The target is the energy-coupling factor transporter ATP-binding protein EcfA, from the Terrabacteria group.

Target sequence: MNKVVEIVNLSFSYDNKKILNNINLYLSEGDFVALIGRNGAGKTTLLKLILGELKTKEGNLRLFGETSKNYKKISYIGQNISSTYKNFPTSVEEVVKIHLRFLKKKVDIKKYLNMVGLYEHRKKTLGSLSGGQLQRLSLLIALIKDSKLILLDEPTASIDKKFSDEFLKILKDLARQGKTILMVTHDVFNINTYVNKVYELRDKEVFPYKGELIYG

Starting minibinder: DIEEVKKSFDKLLKNVKSLEQVKSLKDFAKEYSNYVEDDDDESEEEKKQKLELIKKFLKALDKLEKELKAKQ

Every structure and binding outcome described here comes from prediction, and none has been measured.

The first variant, E4Q+V5T+E46F, is less likely to bind than the starting design, by the model. In the starting design, the binder's Val5 in helix 1 rests against the target's Arg101 and Phe102, while Glu4 only grazes Arg101. In helix 3, Glu46 forms a salt bridge with the target's Lys104. The variant cannot be placed reliably on the target, so its contacts are unknown. It removes negative charges near basic residues and puts a hydroxyl group into a nonpolar contact, and any of these changes could be responsible. The starting design is kept.

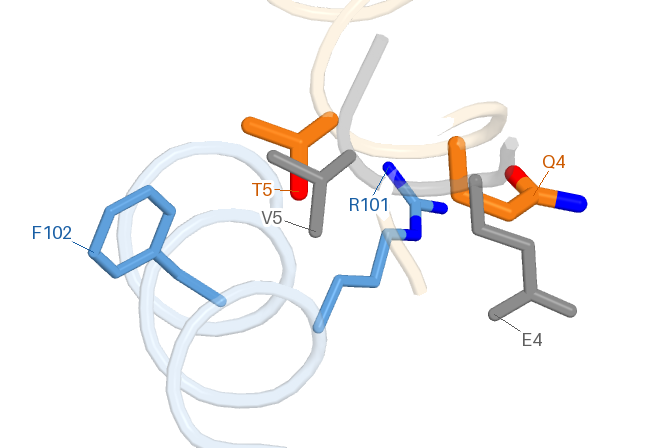
V5T and E4Q beside the target's Arg101 and Phe102, with old side chains in gray, new ones in orange and target residues in blue. In every panel, a dashed line is a polar contact in that particular model; only those that persist from model to model count as bonds in the text.

E20K leaves computed binding about where it was. The binder's residue 20, in helix 2, leans on the target's Asn87 as either glutamate or lysine. Elsewhere, the binder's Tyr35 loses touch with the target's Lys145, at no evident cost. Since a charge reversal is tolerated, this contact probably depends little on the charged tip of the side chain. The substitution is not adopted.

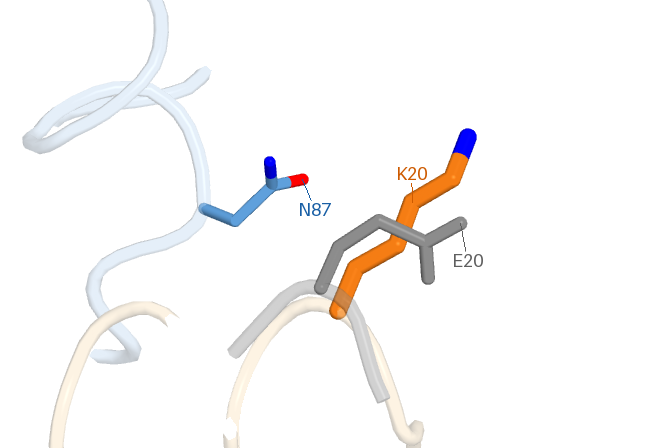
E20K next to the target's Asn87.

With Q21N, one residue along, computed binding goes up. The binder's Gln21 lies against Asn87 and Pro89 in a target loop. Asn21 keeps the Pro89 contact and makes a hydrogen bond to the backbone of Asn87. Both side chains end in an amide, but asparagine is one methylene shorter, which seems to put that group at the right distance from the backbone. It also has less flexibility to lose on binding. This variant becomes the best design so far.

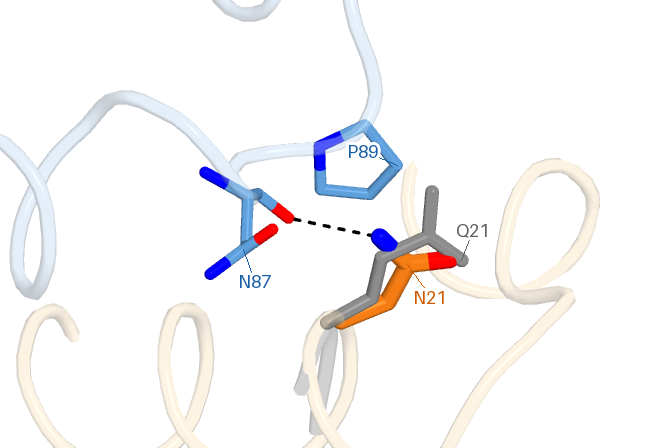
Q21N with the target's Asn87 and Pro89.

L12S+N15M+N21L is expected to reduce affinity sharply. In the best design so far, Leu12 in helix 1 nestles against the target's Phe88, Thr90 and Ile98. The binder's Asn15 and Asn21 both touch Pro89, and they hydrogen bond to the backbone of Pro89 and Asn87, respectively. No dependable complex emerges for the variant. Serine is too small and polar to replace leucine's packing, and neither methionine nor leucine can reproduce an amide's hydrogen bonds. The damage cannot be apportioned among the substitutions, and all are discarded.

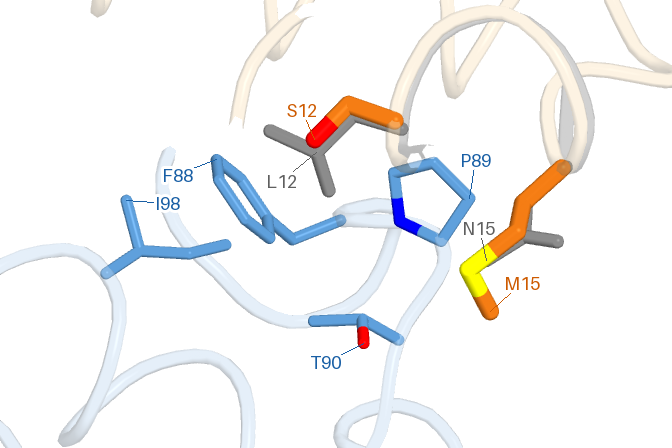
L12S and N15M, overlaid on the earlier design's pose, with the target's Phe88, Pro89, Thr90 and Ile98.

E4K makes no appreciable difference to predicted affinity. In the best design so far, the binder's Glu4 lies against the target's Arg101, and Lys4 does the same. One might expect a penalty for bringing lysine near arginine, but a flexible side chain at the end of a helix can probably turn its charge toward solvent. Glu4 stays.

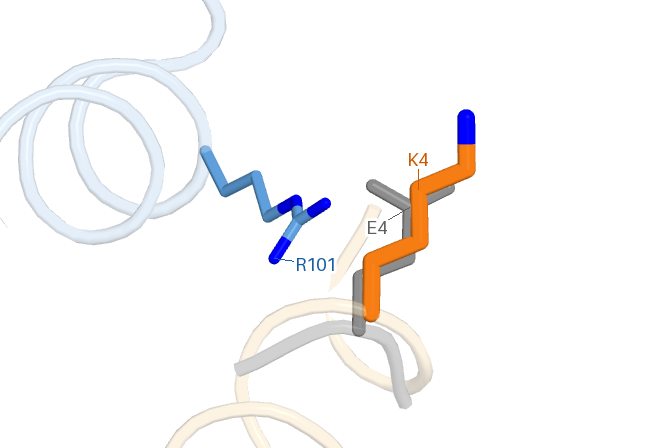
E4K beside the target's Arg101.

Computed binding goes down with S8R. The binder's Ser8, in helix 1, touches the target's Ile98 and hydrogen bonds to Arg101. Arg8 keeps the Ile98 contact, reaches Lys97 and forms a salt bridge with Glu94, but it gives up the hydrogen bond and places a positive charge close to Arg101. The Tyr35 contact with Lys145 also lapses, as it did harmlessly with E20K. The likely lesson is that a new salt bridge need not pay for a lost hydrogen bond and a repulsive neighbor. Ser8 is retained.

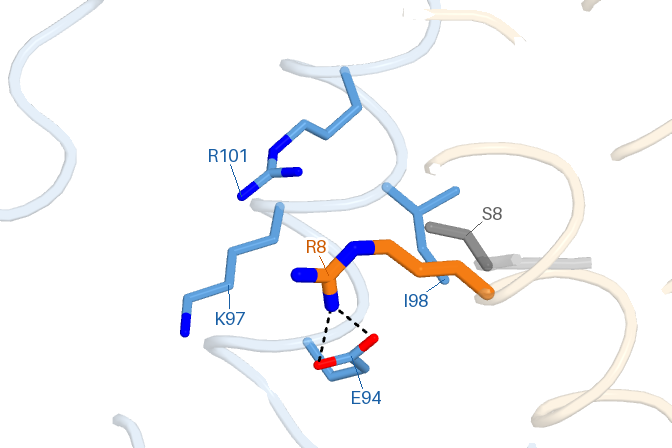
S8R among the target's Glu94, Lys97, Ile98 and Arg101.

The variant N15M+E20Q+F28S+I54V is far less likely to bind, by the model. Before the change, Phe28 in the binder's helix 2 sits against the target's Phe88, Ile98 and His99, and Ile54 in helix 3 meets Phe102. Asn15 holds the Pro89 backbone, and Glu20 touches Asn87. The variant's position on the target is too uncertain to read contacts from. Replacing an aromatic ring with serine in a largely hydrophobic patch is a strong suspect, though the lost amide at 15 and the smaller side chain at 54 may contribute. E20Q is the least suspicious, given that lysine is tolerated there. None is carried forward.

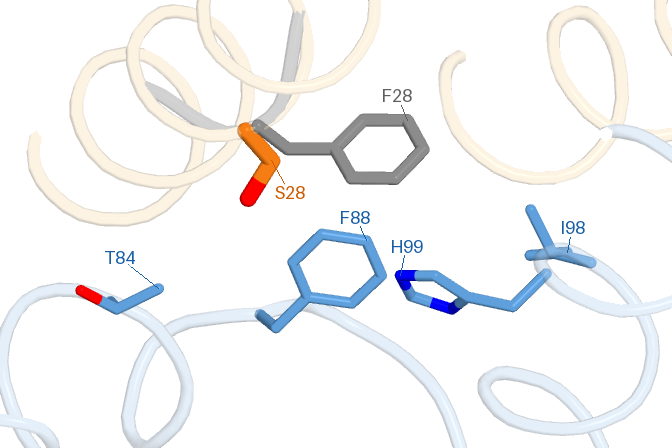
F28S, superimposed on the earlier design's pose, with the target's Thr84, Phe88, Ile98 and His99.

E46Y is expected neither to help nor to hurt. The binder's Glu46 salt bridge with the target's Lys104 gives way to tyrosine packing against that same lysine. In helix 1, Val5 slips off Arg101 and Ser8 off Ile98. The salt bridge therefore appears replaceable, perhaps because an aromatic ring can lie along the lysine's carbon chain. This also weakens the case against E46F in the first variant, although phenylalanine is never tested alone. The design keeps Glu46.

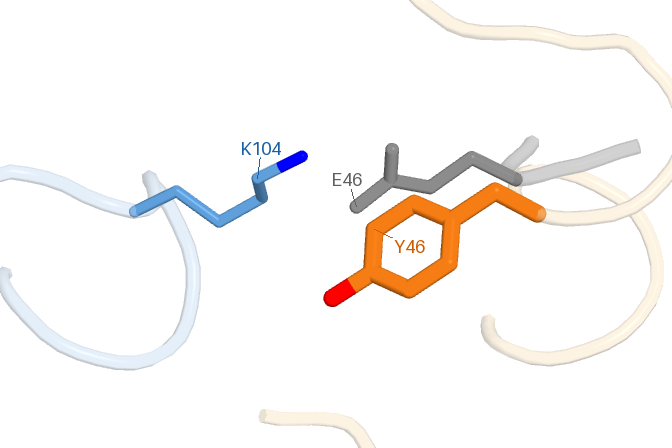
E46Y next to the target's Lys104.

E4F+F9W+K11E+N15F sends computed binding steeply down. All of these positions are in the binder's helix 1, where Glu4 touches the target's Arg101, Phe9 meets Phe102, Lys11 pairs with Glu94, and Asn15 bonds to the Pro89 backbone. The prediction settles on no trustworthy arrangement for the variant. Glu11 would turn an attraction to Glu94 into a repulsion, Phe15 cannot make the hydrogen bond, and the larger rings may crowd the interface. Every variant that replaces Asn15 fares badly in the model, but each carries other substitutions too. This one is set aside.

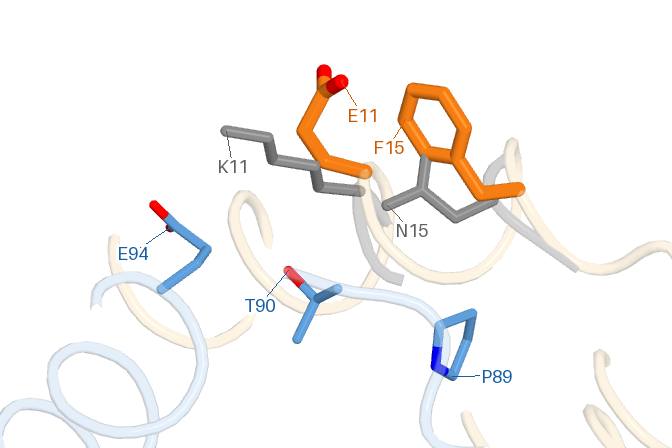
N15F and K11E, placed on the earlier design's pose, with the target's Pro89, Thr90 and Glu94.

V5I+L12A+N21Q is expected to hurt binding a great deal. The binder's Ala12 only brushes Pro89, where leucine reached the target's Phe88, Thr90 and Ile98. Gln21 still touches Asn87 but lacks the backbone hydrogen bond and the Pro89 contact, and Ile5 keeps Phe102 while leaving Arg101. Farther off, the binder's Asp38 loses its packing on Tyr71, and Asp41 its salt bridge with Lys72. A new salt bridge from Glu4 to Arg101 and a contact between Glu42 and Lys104 do not compensate. Undoing Q21N should cost something, and the gap left by Leu12 plausibly explains much of the rest. The best design so far is unchanged.

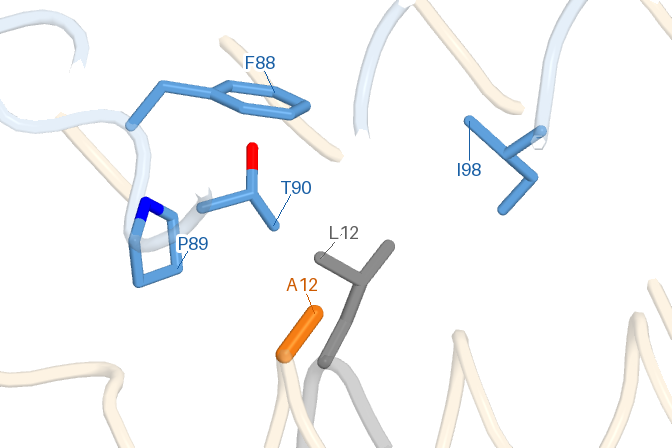
L12A with the target's Phe88, Pro89, Thr90 and Ile98.

For S8W, the model expects a large drop in affinity. The binder's Trp8 spreads over the target's Lys97, Ile98 and Arg101, and Glu4 gains a salt bridge with Arg101, but the serine's hydrogen bond is gone. The contacts alone do not explain so large a loss. Taken with S8R, the result suggests that position 8 has little room for bulk and benefits from a hydrogen-bond acceptor facing Arg101. Tryptophan is not taken up.

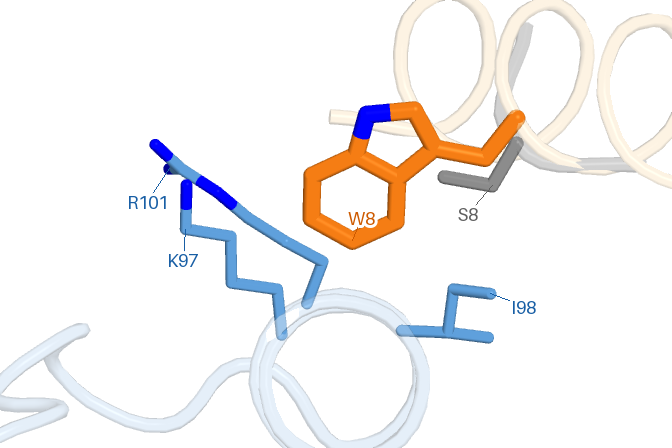
S8W against the target's Lys97, Ile98 and Arg101.

Predicted binding holds steady with E42Q. Glu42, in the binder's loop between helices 2 and 3, has only a glancing contact with the target's Lys104, and Gln42 has no persistent contact with the target. This charge seems too peripheral to matter, and the design stays as it is.

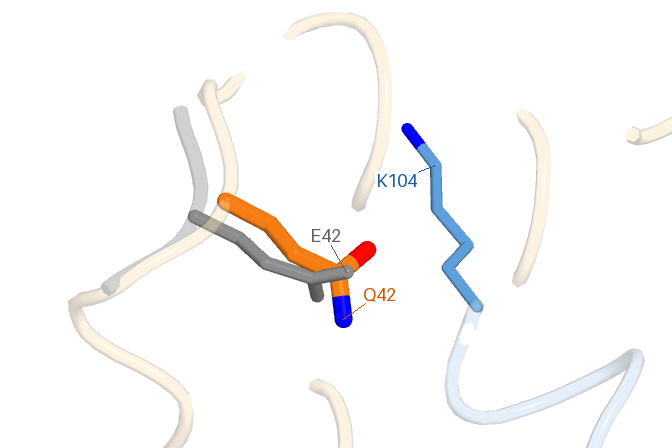
E42Q near the target's Lys104.

S8D+E31D+L58F is expected to enhance affinity. The binder's Asp8 keeps the Ile98 contact, lies against the target's Arg101 and forms a salt bridge with it in place of serine's hydrogen bond. In helix 2, Asp31 preserves the salt bridge that Glu31 made with the target's Lys145. Residue 58, in helix 3, has no lasting target contact as either leucine or phenylalanine, and Val5 loses its contact with Arg101. A compact, acidic residue fits what the other substitutions at position 8 suggest, but Asp8 is not tested alone and cannot be given sole credit. All three substitutions enter the best design so far.

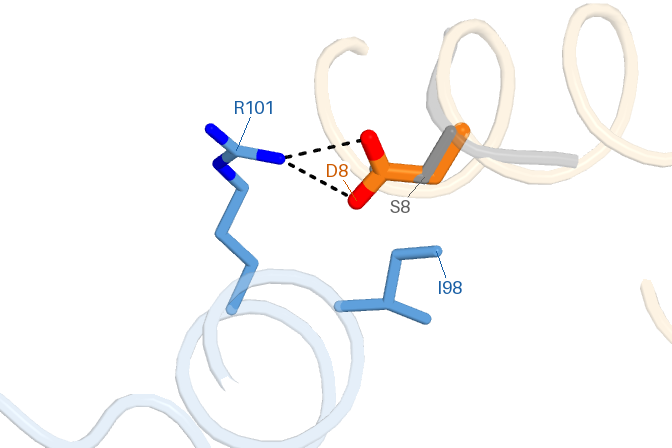
S8D with the target's Ile98 and Arg101.

Computed binding goes up with K11R+N34K+Y35F+I54L. The binder's Arg11 maintains the salt bridge with the target's Glu94, although it comes close to the like-charged Arg101. Lys34 rests on Tyr71 as asparagine did, and Leu54 takes over isoleucine's contact with Phe102. Phe35 retains the tyrosine's contacts with Lys72, Leu103 and Lys145 and adds Tyr71, while the binder's Asp38 and Asp39 now also pack against Lys72. A snugger fit between the end of helix 2 and the target's Tyr71 and Lys72 may explain the gain, but the individual contributions cannot be separated. The whole set is carried forward.

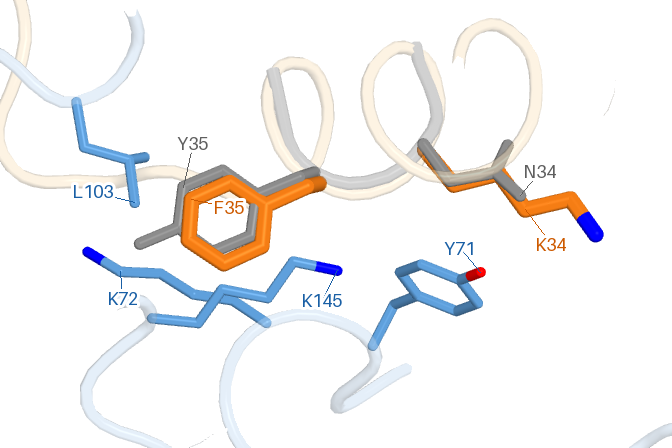
Y35F and N34K with the target's Tyr71, Lys72, Leu103 and Lys145.

D31V makes the design less likely to bind, by the model. In the best design so far, the binder's Asp31 forms a salt bridge with the target's Lys145, and both touches and hydrogen bonds to Tyr71. Valine makes no stable contact with the target. Nearby, the binder's Tyr32 loses Lys145, and Asp38 loses its hydrogen bonds to the backbone of Tyr71 and Lys72. The carboxylate thus appears to help hold this stretch of helix 2 in place, and Asp31 is kept.

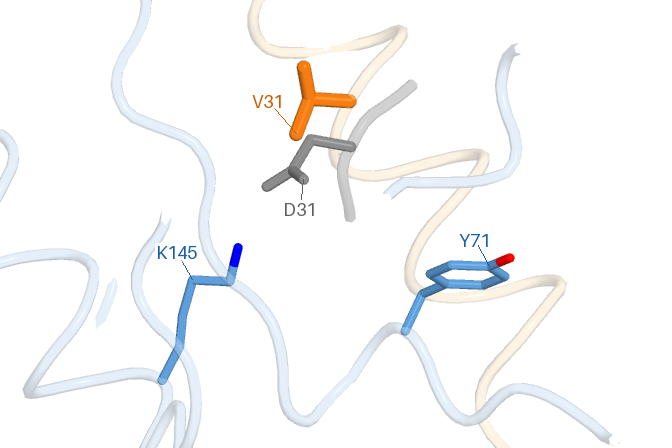
D31V beside the target's Tyr71 and Lys145.

The best design overall carries S8D+K11R+Q21N+E31D+N34K+Y35F+I54L+L58F. Its interface is predicted with confidence, and it is far more likely to bind than the starting design, by the model.

Final sequence: DIEEVKKDFDRLLKNVKSLENVKSLKDFAKDYSKFVEDDDDESEEEKKQKLELLKKFFKALDKLEKELKAKQ

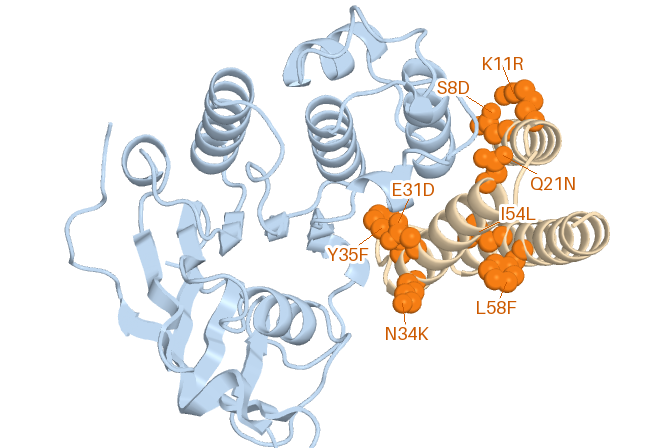
The whole final complex, with the target in pale blue, the binder in pale orange and the side chains that differ from the start as orange spheres.

The predictions favor a binder that covers the target's hydrophobic surface with well-fitting side chains. Leu12 and Phe28 meet the target's Phe88 and Ile98, with Leu25 also on Phe88, while Val5, Phe9, Tyr32, Val36 and Leu54 gather around Phe102. Phe35 lies by Tyr71, Lys72 and Leu103. Variants that shrink binder residue 12 or 28 are predicted to bind much more weakly, though always in combination with other substitutions.

Around this core, the predictions favor short polar side chains with specific partners. Asparagine at binder position 21 bonds to the Asn87 backbone and has the clearest individual support, and Asn15 plays a similar role at Pro89. Position 8 suits a small residue that can pair with Arg101, such as aspartate or serine, and position 31 suits a carboxylate facing Lys145. The favored design also keeps a basic residue at 11 for Glu94 and acidic residues at 38, 39 and 41 near Lys72. Binder positions 4, 20, 42 and 46 tolerate the single substitutions tried there. By the model, the things to avoid are bulk or positive charge at 8, a nonpolar residue at 31, and probably any loss of the hydrophobic core or of the hydrogen bonds to the target's loop backbone.